Designing a minibinder against a YlxQ family protein

A phenylalanine on a helix marks the binding site on this target, a YlxQ family RNA-binding protein from Alkalicoccus. Leucines, alanines and glycines share the surface with several basic residues and a few acidic ones. The binder is a helical miniprotein of 82 residues. Every structure and every effect on binding described here comes from computation, not from experiment.

Target sequence: MNSKQKSLIGLMLRAGALIMGEELAVKAIQTKKAKAVIISKDASENTLKKISDKCNYYKVPLIQTGDRYEIGEALGKEARVVLALTDKGFAEAFMKHEVKSAE

Starting binder sequence: MSEEEEKELILIAAARTLARALESGDPTAKKIVKEAGLSEKAVKKILEIPDDIFAKGMELIEDFDKMMDFLAKELKKIAKSQ

Modelled complex:
């Protein structure tokens, strides 16, 4: 997870464009409020399967990056495994930095 | 892209961030919007900024805290001129 991505999720939290937690993220995916989902690389197999299946079914981009402590630190909060991004513009900005890193 | 065009994109992205925060009920966003005298129509128009334009502006920002401070100052200038 790069420094730009960390800064963006911190800003998304302040802007109210971010939902934290597995259960709330699933709800956001099912109601099409989630424009993208972030899941930590250290997520349990059970959590990853559940989130991945929902994202596939509802055609929501899934980004696996960082670990739960790195994500929590970027938010100024405790460890977090699953985030739903609820603003398309923020989600696009986050994914642009993901694509840049994959080069 | 000119330096002025980059500043405009940054301000556009900052403004939409503020509008999103206001929509979510953030107390700081409410205060900034009230002090600037932004109407509900103005906020709605800012939220209509295309996602790709917003994303371009967000790409240019190096320090988001600094950006929000800059926006708050620019909005106060606009409010004084009205």
């Amino acid at each position: 997870m790069n420094s730009k991505q960390k800064s963006l999720i911190g800003l998304m939290l302040r802007a109210g464009a971010l939902i934290m937690g597995e259960e709330l993220a699933v709800k956001a995916i099912q109601t099409k409020k989630a424009k993208a989902v972030i899941i930590s690389k250290d997520a349990s197999e059970n959590t990853l399967k559940k989130i991945s299946d929902k994202c596939n079914y509802y055609k929501v981009p899934l980004i696996q990056t960082g670990d739960r402590y790195e994500i929590g630190e970027a938010l100024g909060k405790e460890a977090r495994v699953v985030l739903a991004l609820t603003d398309k513009g923020f989600a696009e900005a986050f994914m642009k930095h993901e694509v840049k890193s994959a080069e | 892209m000119s330096e002025e065009e980059e500043k405009e994109l940054i301000l556009i992205a900052a403004a939409r961030t503020l509008a999103r925060a206001l929509e979510s009920g953030d107390p700081t966003a409410k205060k900034i919007v009230k002090e600037a005298g932004l109407s509900e129509k103005a906020v709605k128009k800012i939220l209509e900024i295309p996602d790709d334009i917003f994303a371009k502006g967000m790409e240019l920002i190096e320090d988001f805290d600094k950006m929000m401070d800059f926006l708050a100052k620019e909005l106060k200038k606009i409010a004084k001129s009205q």

Each mutant is made from, and compared with, the working design, meaning the best one so far. Substitutions are always in the binder.

Q: Glu59 grazes target Lys96, His97 and Lys100, and loop residue Glu62 grazes target Lys4. What do Glu59Gln and Glu62Pro do?

A: Computed binding goes down, and no reliable complex emerges. Removing two acids near lysines may weaken attraction, or proline may strain the loop.

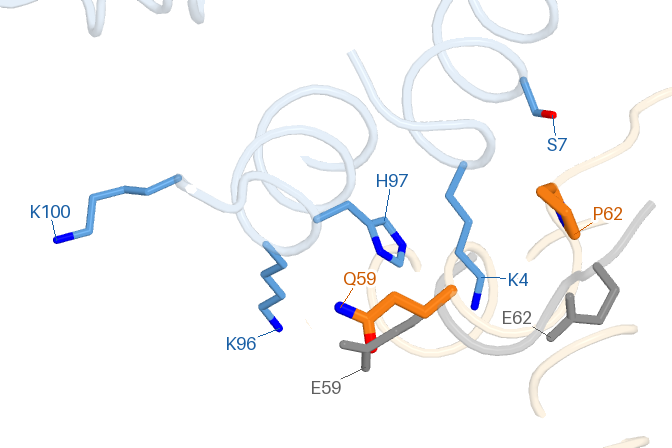
Glu59Gln and Glu62Pro, with old side chains gray, new ones orange, and target residues, including Lys4, Lys96 and His97, blue. Dashes in these pictures mark polar contacts in a single prediction; the text counts only contacts that most of the models share.

Q: Arg16 in helix 1 forms a salt bridge with target Asp87, while Met58 in helix 4 rests on target Phe90. What about Arg16Met with Met58Arg?

A: The mutant ranks far lower and cannot be placed with confidence. Either losing the bridge or putting charge against an aromatic patch could be responsible.

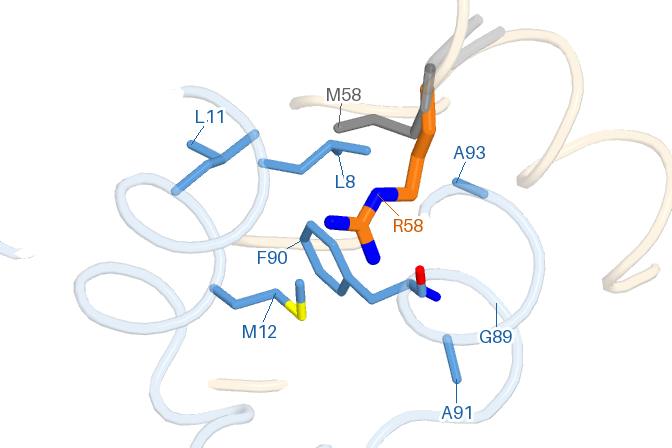
Met58Arg, overlaid on the earlier pose, near target Leu8, Leu11 and Phe90.

Q: Suppose Met58Lys, at that Phe90 contact, accompanies Met68Gln in helix 5, where methionine brushes target Leu11?

A: This is computed to be strongly unfavorable, leaving the binding geometry uncertain. Both substitutions bring polar groups toward hydrophobic residues, which probably offer little in return for lost water.

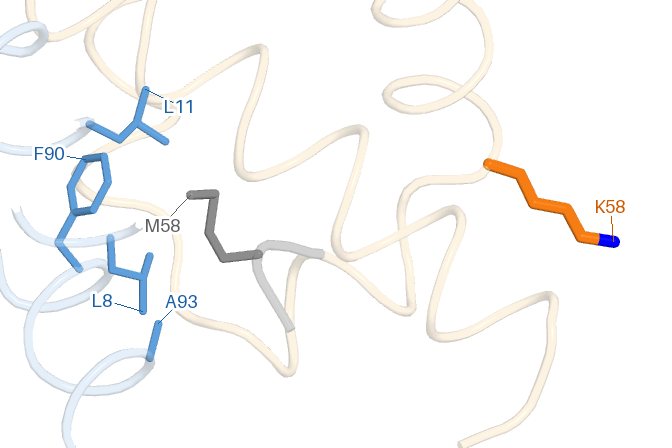
Met58Lys, overlaid on the earlier pose, with target Leu8, Leu11, Phe90 and Ala93.

Q: Phe54 in helix 4 lies against target Gly89 and Phe90. How does Phe54Lys fare with Glu59Gln, near target Lys96?

A: Predicted binding falls sharply, with no dependable pose. Glycine leaves backbone exposed, which a flat ring may cover better than lysine, although Glu59Gln could contribute.

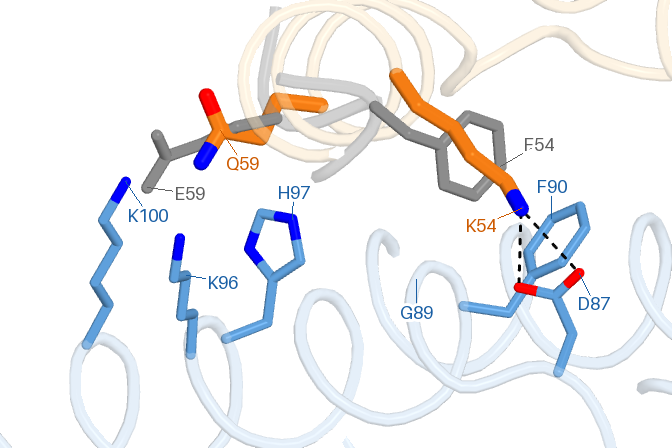
Phe54Lys and Glu59Gln with target Gly89, Phe90 and Lys96.

Q: What does Glu59Asp do alone, shortening the acid that skims target Lys96, His97 and Lys100?

A: Computed binding is essentially unchanged, and the substitution is not kept. Asp59 forms a salt bridge with Lys96 and a hydrogen bond to His97, and the Met58 backbone bonds to target Lys4. Binder Phe64 trades target Ser7 and Leu8 for Arg14, perhaps offsetting those gains.

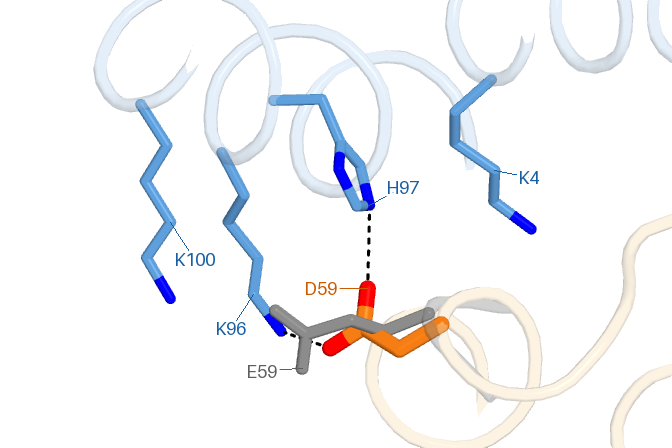
Glu59Asp with target Lys4, Lys96, His97 and Lys100.

Q: Ala55 in helix 4 just reaches target Gly89, Glu92 and Ala93. What follows from Ala55Leu plus Glu59Ser, near target Lys96?

A: By the model, the mutant is much less likely to bind, and its placement is unresolved. Leucine may crowd the target helix, or the missing acid may matter.

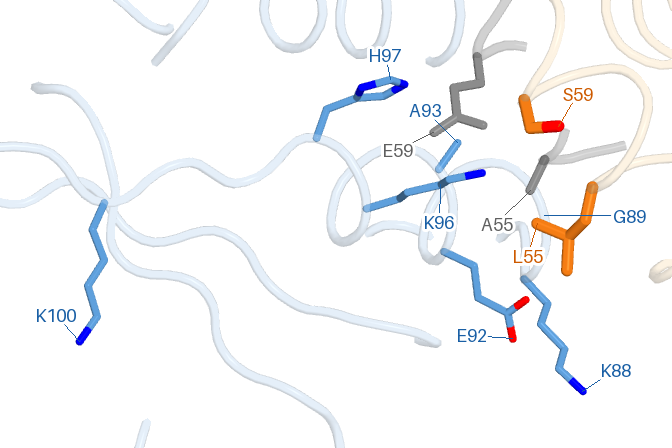
Ala55Leu and Glu59Ser with target Gly89, Glu92, Ala93 and Lys96.

Q: Phe64 in helix 5 sits against target Ser7, Leu8 and Leu11. What is the effect of Phe64Tyr?

A: The ranking stays about level, so the working design stands. Tyrosine keeps the same contacts, suggesting there is room for its hydroxyl.

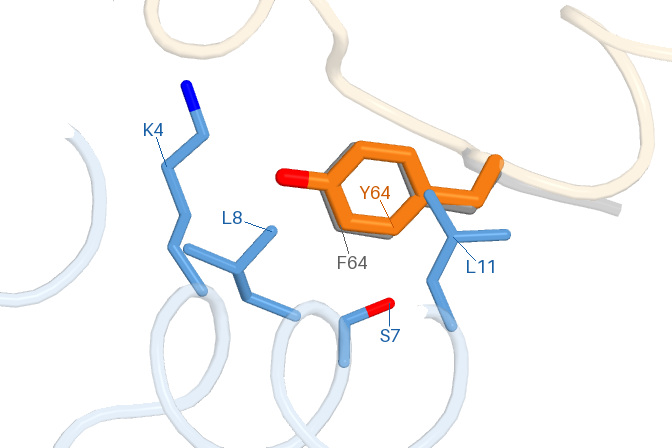
Phe64Tyr with target Lys4, Ser7, Leu8 and Leu11.

Q: What if Ala55Tyr, beside target Gly89, Glu92 and Ala93, joins Asp65Ser, which removes a helix 5 salt bridge to target Arg14?

A: The pair is predicted to impair binding severely. No trustworthy complex is available to distinguish the ring's bulk from the lost charge.

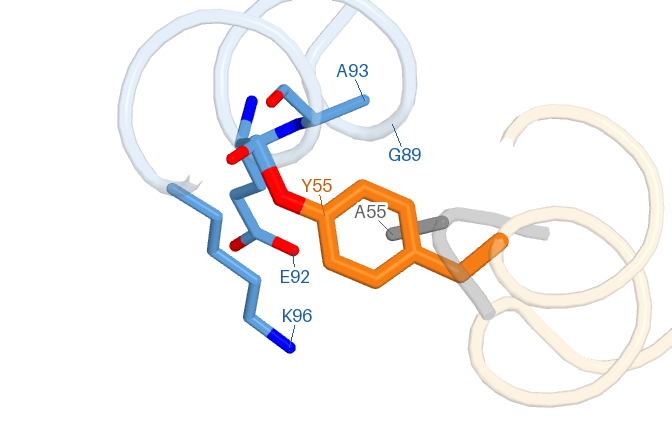
Ala55Tyr with target Gly89, Glu92, Ala93 and Lys96.

Q: Arg16 pairs with target Asp87, whereas Lys56 in helix 4 has no consistent partner. How do Arg16Thr and Lys56Glu perform?

A: They rank much lower and yield no convincing pose. The lost salt bridge is the likelier cause, though the charge reversal is not tested separately.

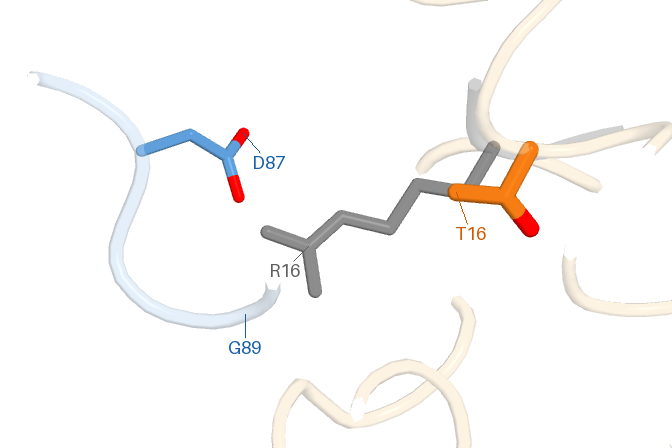
Arg16Thr with target Asp87 and Gly89.

Q: And Arg16His by itself, at the same Asp87 contact?

A: Computed binding drops steeply, and the binder has no clear placement. This isolates the importance of Arg16. Histidine is shorter and mostly neutral, so it presumably cannot sustain the bridge.

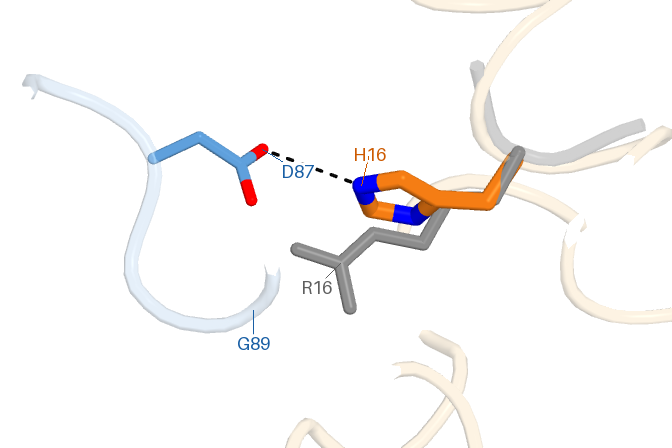
Arg16His with target Asp87 and Gly89.

Q: What happens when Met58Tyr alone replaces the methionine resting on target Phe90?

A: It is computed to be highly unfavorable, with no reliable pose. Flexible, nonpolar methionine may fit a space that suits neither a rigid ring nor the charged residues tried earlier.

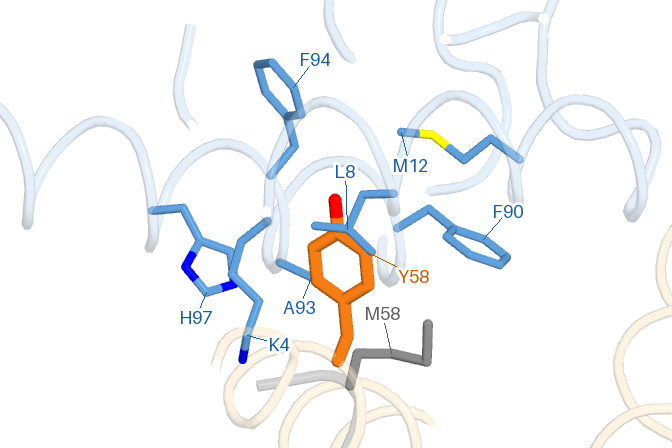
Met58Tyr, overlaid on the earlier pose, among target Leu8, Met12, Phe90 and Phe94.

Q: Ser24 in helix 1 makes glancing contact with target Ala15 and Gly16. What does Ser24Asn bring?

A: Computed binding goes up, and this mutant becomes the working design. Asn24 hydrogen-bonds to the backbone of target Leu13 and Arg14 and nestles against Arg14, Ala15 and Gly16, while binder Asp26 also meets Arg14. The target helix ends here, and the longer amide probably reaches backbone groups left without helical partners.

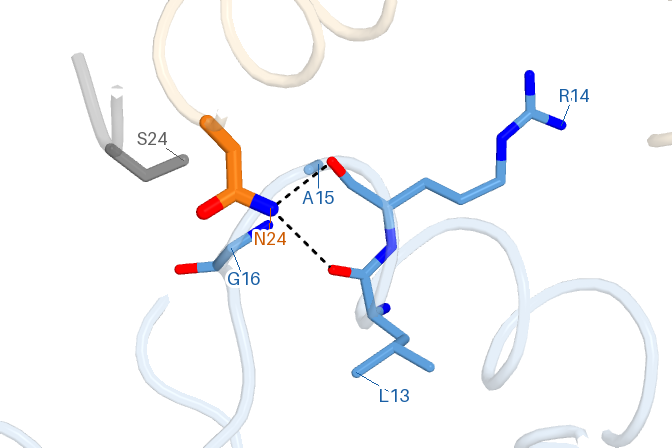
Ser24Asn with target Leu13, Arg14, Ala15 and Gly16.

Q: Phe54 covers target Gly89 and Phe90, and Glu59 now leans on target Lys96. Where do Phe54Tyr and Glu59Asp lead?

A: The mutant ranks far below the working design, without a credible complex. Since Glu59Asp alone is neutral in the starting design, suspicion falls on burying tyrosine's hydroxyl.

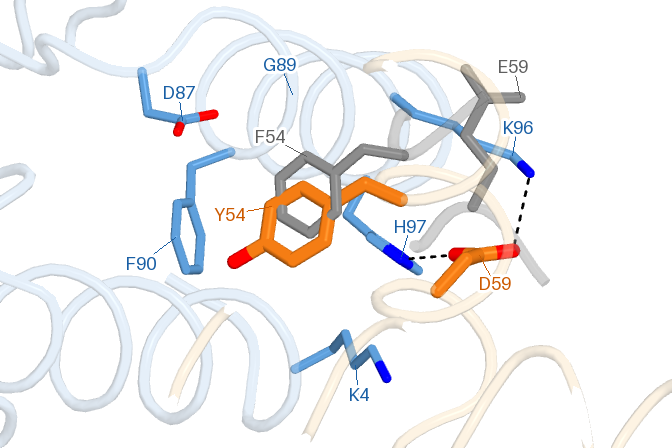
Phe54Tyr and Glu59Asp with target Gly89, Phe90, Lys96 and His97.

Q: Glu62 now forms a salt bridge with target Lys4, and Met68 scarcely reaches target Leu11. What of Glu62Asp with Met68Phe?

A: Together they are predicted to improve binding greatly, and both are kept. Asp62 retains the bridge, Phe68 lies against target Arg14, and binder Met67 gains contact with Leu11. An aromatic face against arginine plausibly helps, but neither substitution is tested alone.

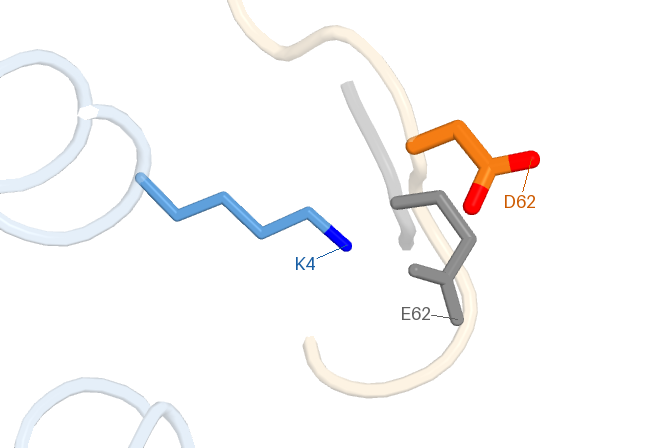
Glu62Asp with target Lys4.

Q: Ala55 now touches target Glu92, and Phe64 contacts target Lys4, Ser7, Leu8, Leu11 and His97. How do Ala55Val and Phe64Tyr compare?

A: The mutant ranks higher, and both substitutions enter the working design. Val55 spans target Gly89, Glu92 and Lys96. Tyr64 loses the Lys4 contact but hydrogen-bonds to His97. Compact valine may fill space without crowding, and tyrosine, neutral earlier, may benefit from its new partner, so the credit cannot be divided.

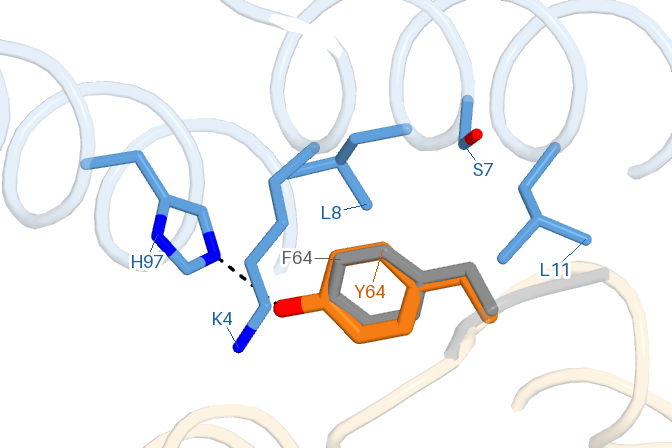
Phe64Tyr with target Lys4, Ser7, Leu8, Leu11 and His97.

Q: Arg16 still pairs with target Asp87, while Asp62 now only grazes target Lys4. What comes of Arg16Phe and Asp62Ser?

A: Predicted binding declines, and neither is kept. Phe16 merely brushes target Asp87 and Phe90, and Ser62 stays marginal at Lys4. Binder Asp51 loses its contact with target Gly89 and its like-charge approach to Asp87. The missing salt bridge again seems the main cost.

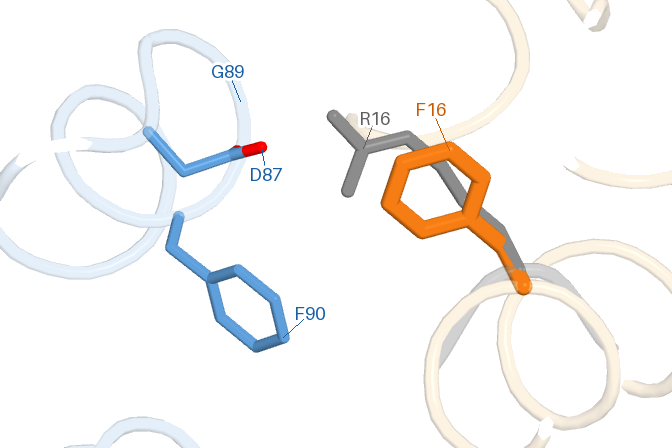
Arg16Phe with target Asp87, Gly89 and Phe90.

The best design carries Ser24Asn, Ala55Val, Glu62Asp, Phe64Tyr and Met68Phe. It ranks far above the start, and its interface is predicted with confidence.

Final binder sequence: MSEEEEKELILIAAARTLARALENGDPTAKKIVKEAGLSEKAVKKILEIPDDIFVKGMELIDDYDKMFDFLAKELKKIAKSQ

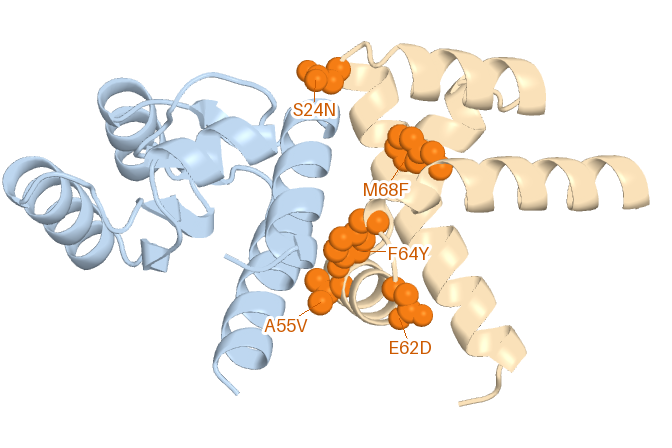
The final complex, with the target pale blue, the binder pale orange and the substituted side chains as orange spheres.

The predictions favor a binder that covers target Gly89 and Phe90 with nonpolar side chains, keeping Phe54 and Met58, and meets target Asp87 with Arg16, alongside the unvaried Arg20. They also favor asparagine at binder position 24 to bond with the backbone of target Leu13 and Arg14. With less certainty, since the evidence comes largely from paired substitutions, they support compact valine at 55, aromatic rings at 64 and 68 against target Leu11 and Arg14 respectively, and acids at 59 and 62 near the target's lysines. They argue against replacing Arg16 or putting tyrosine at 58, and probably against charge at 54 or 58, a hydroxyl on the ring at 54, and large side chains at 55.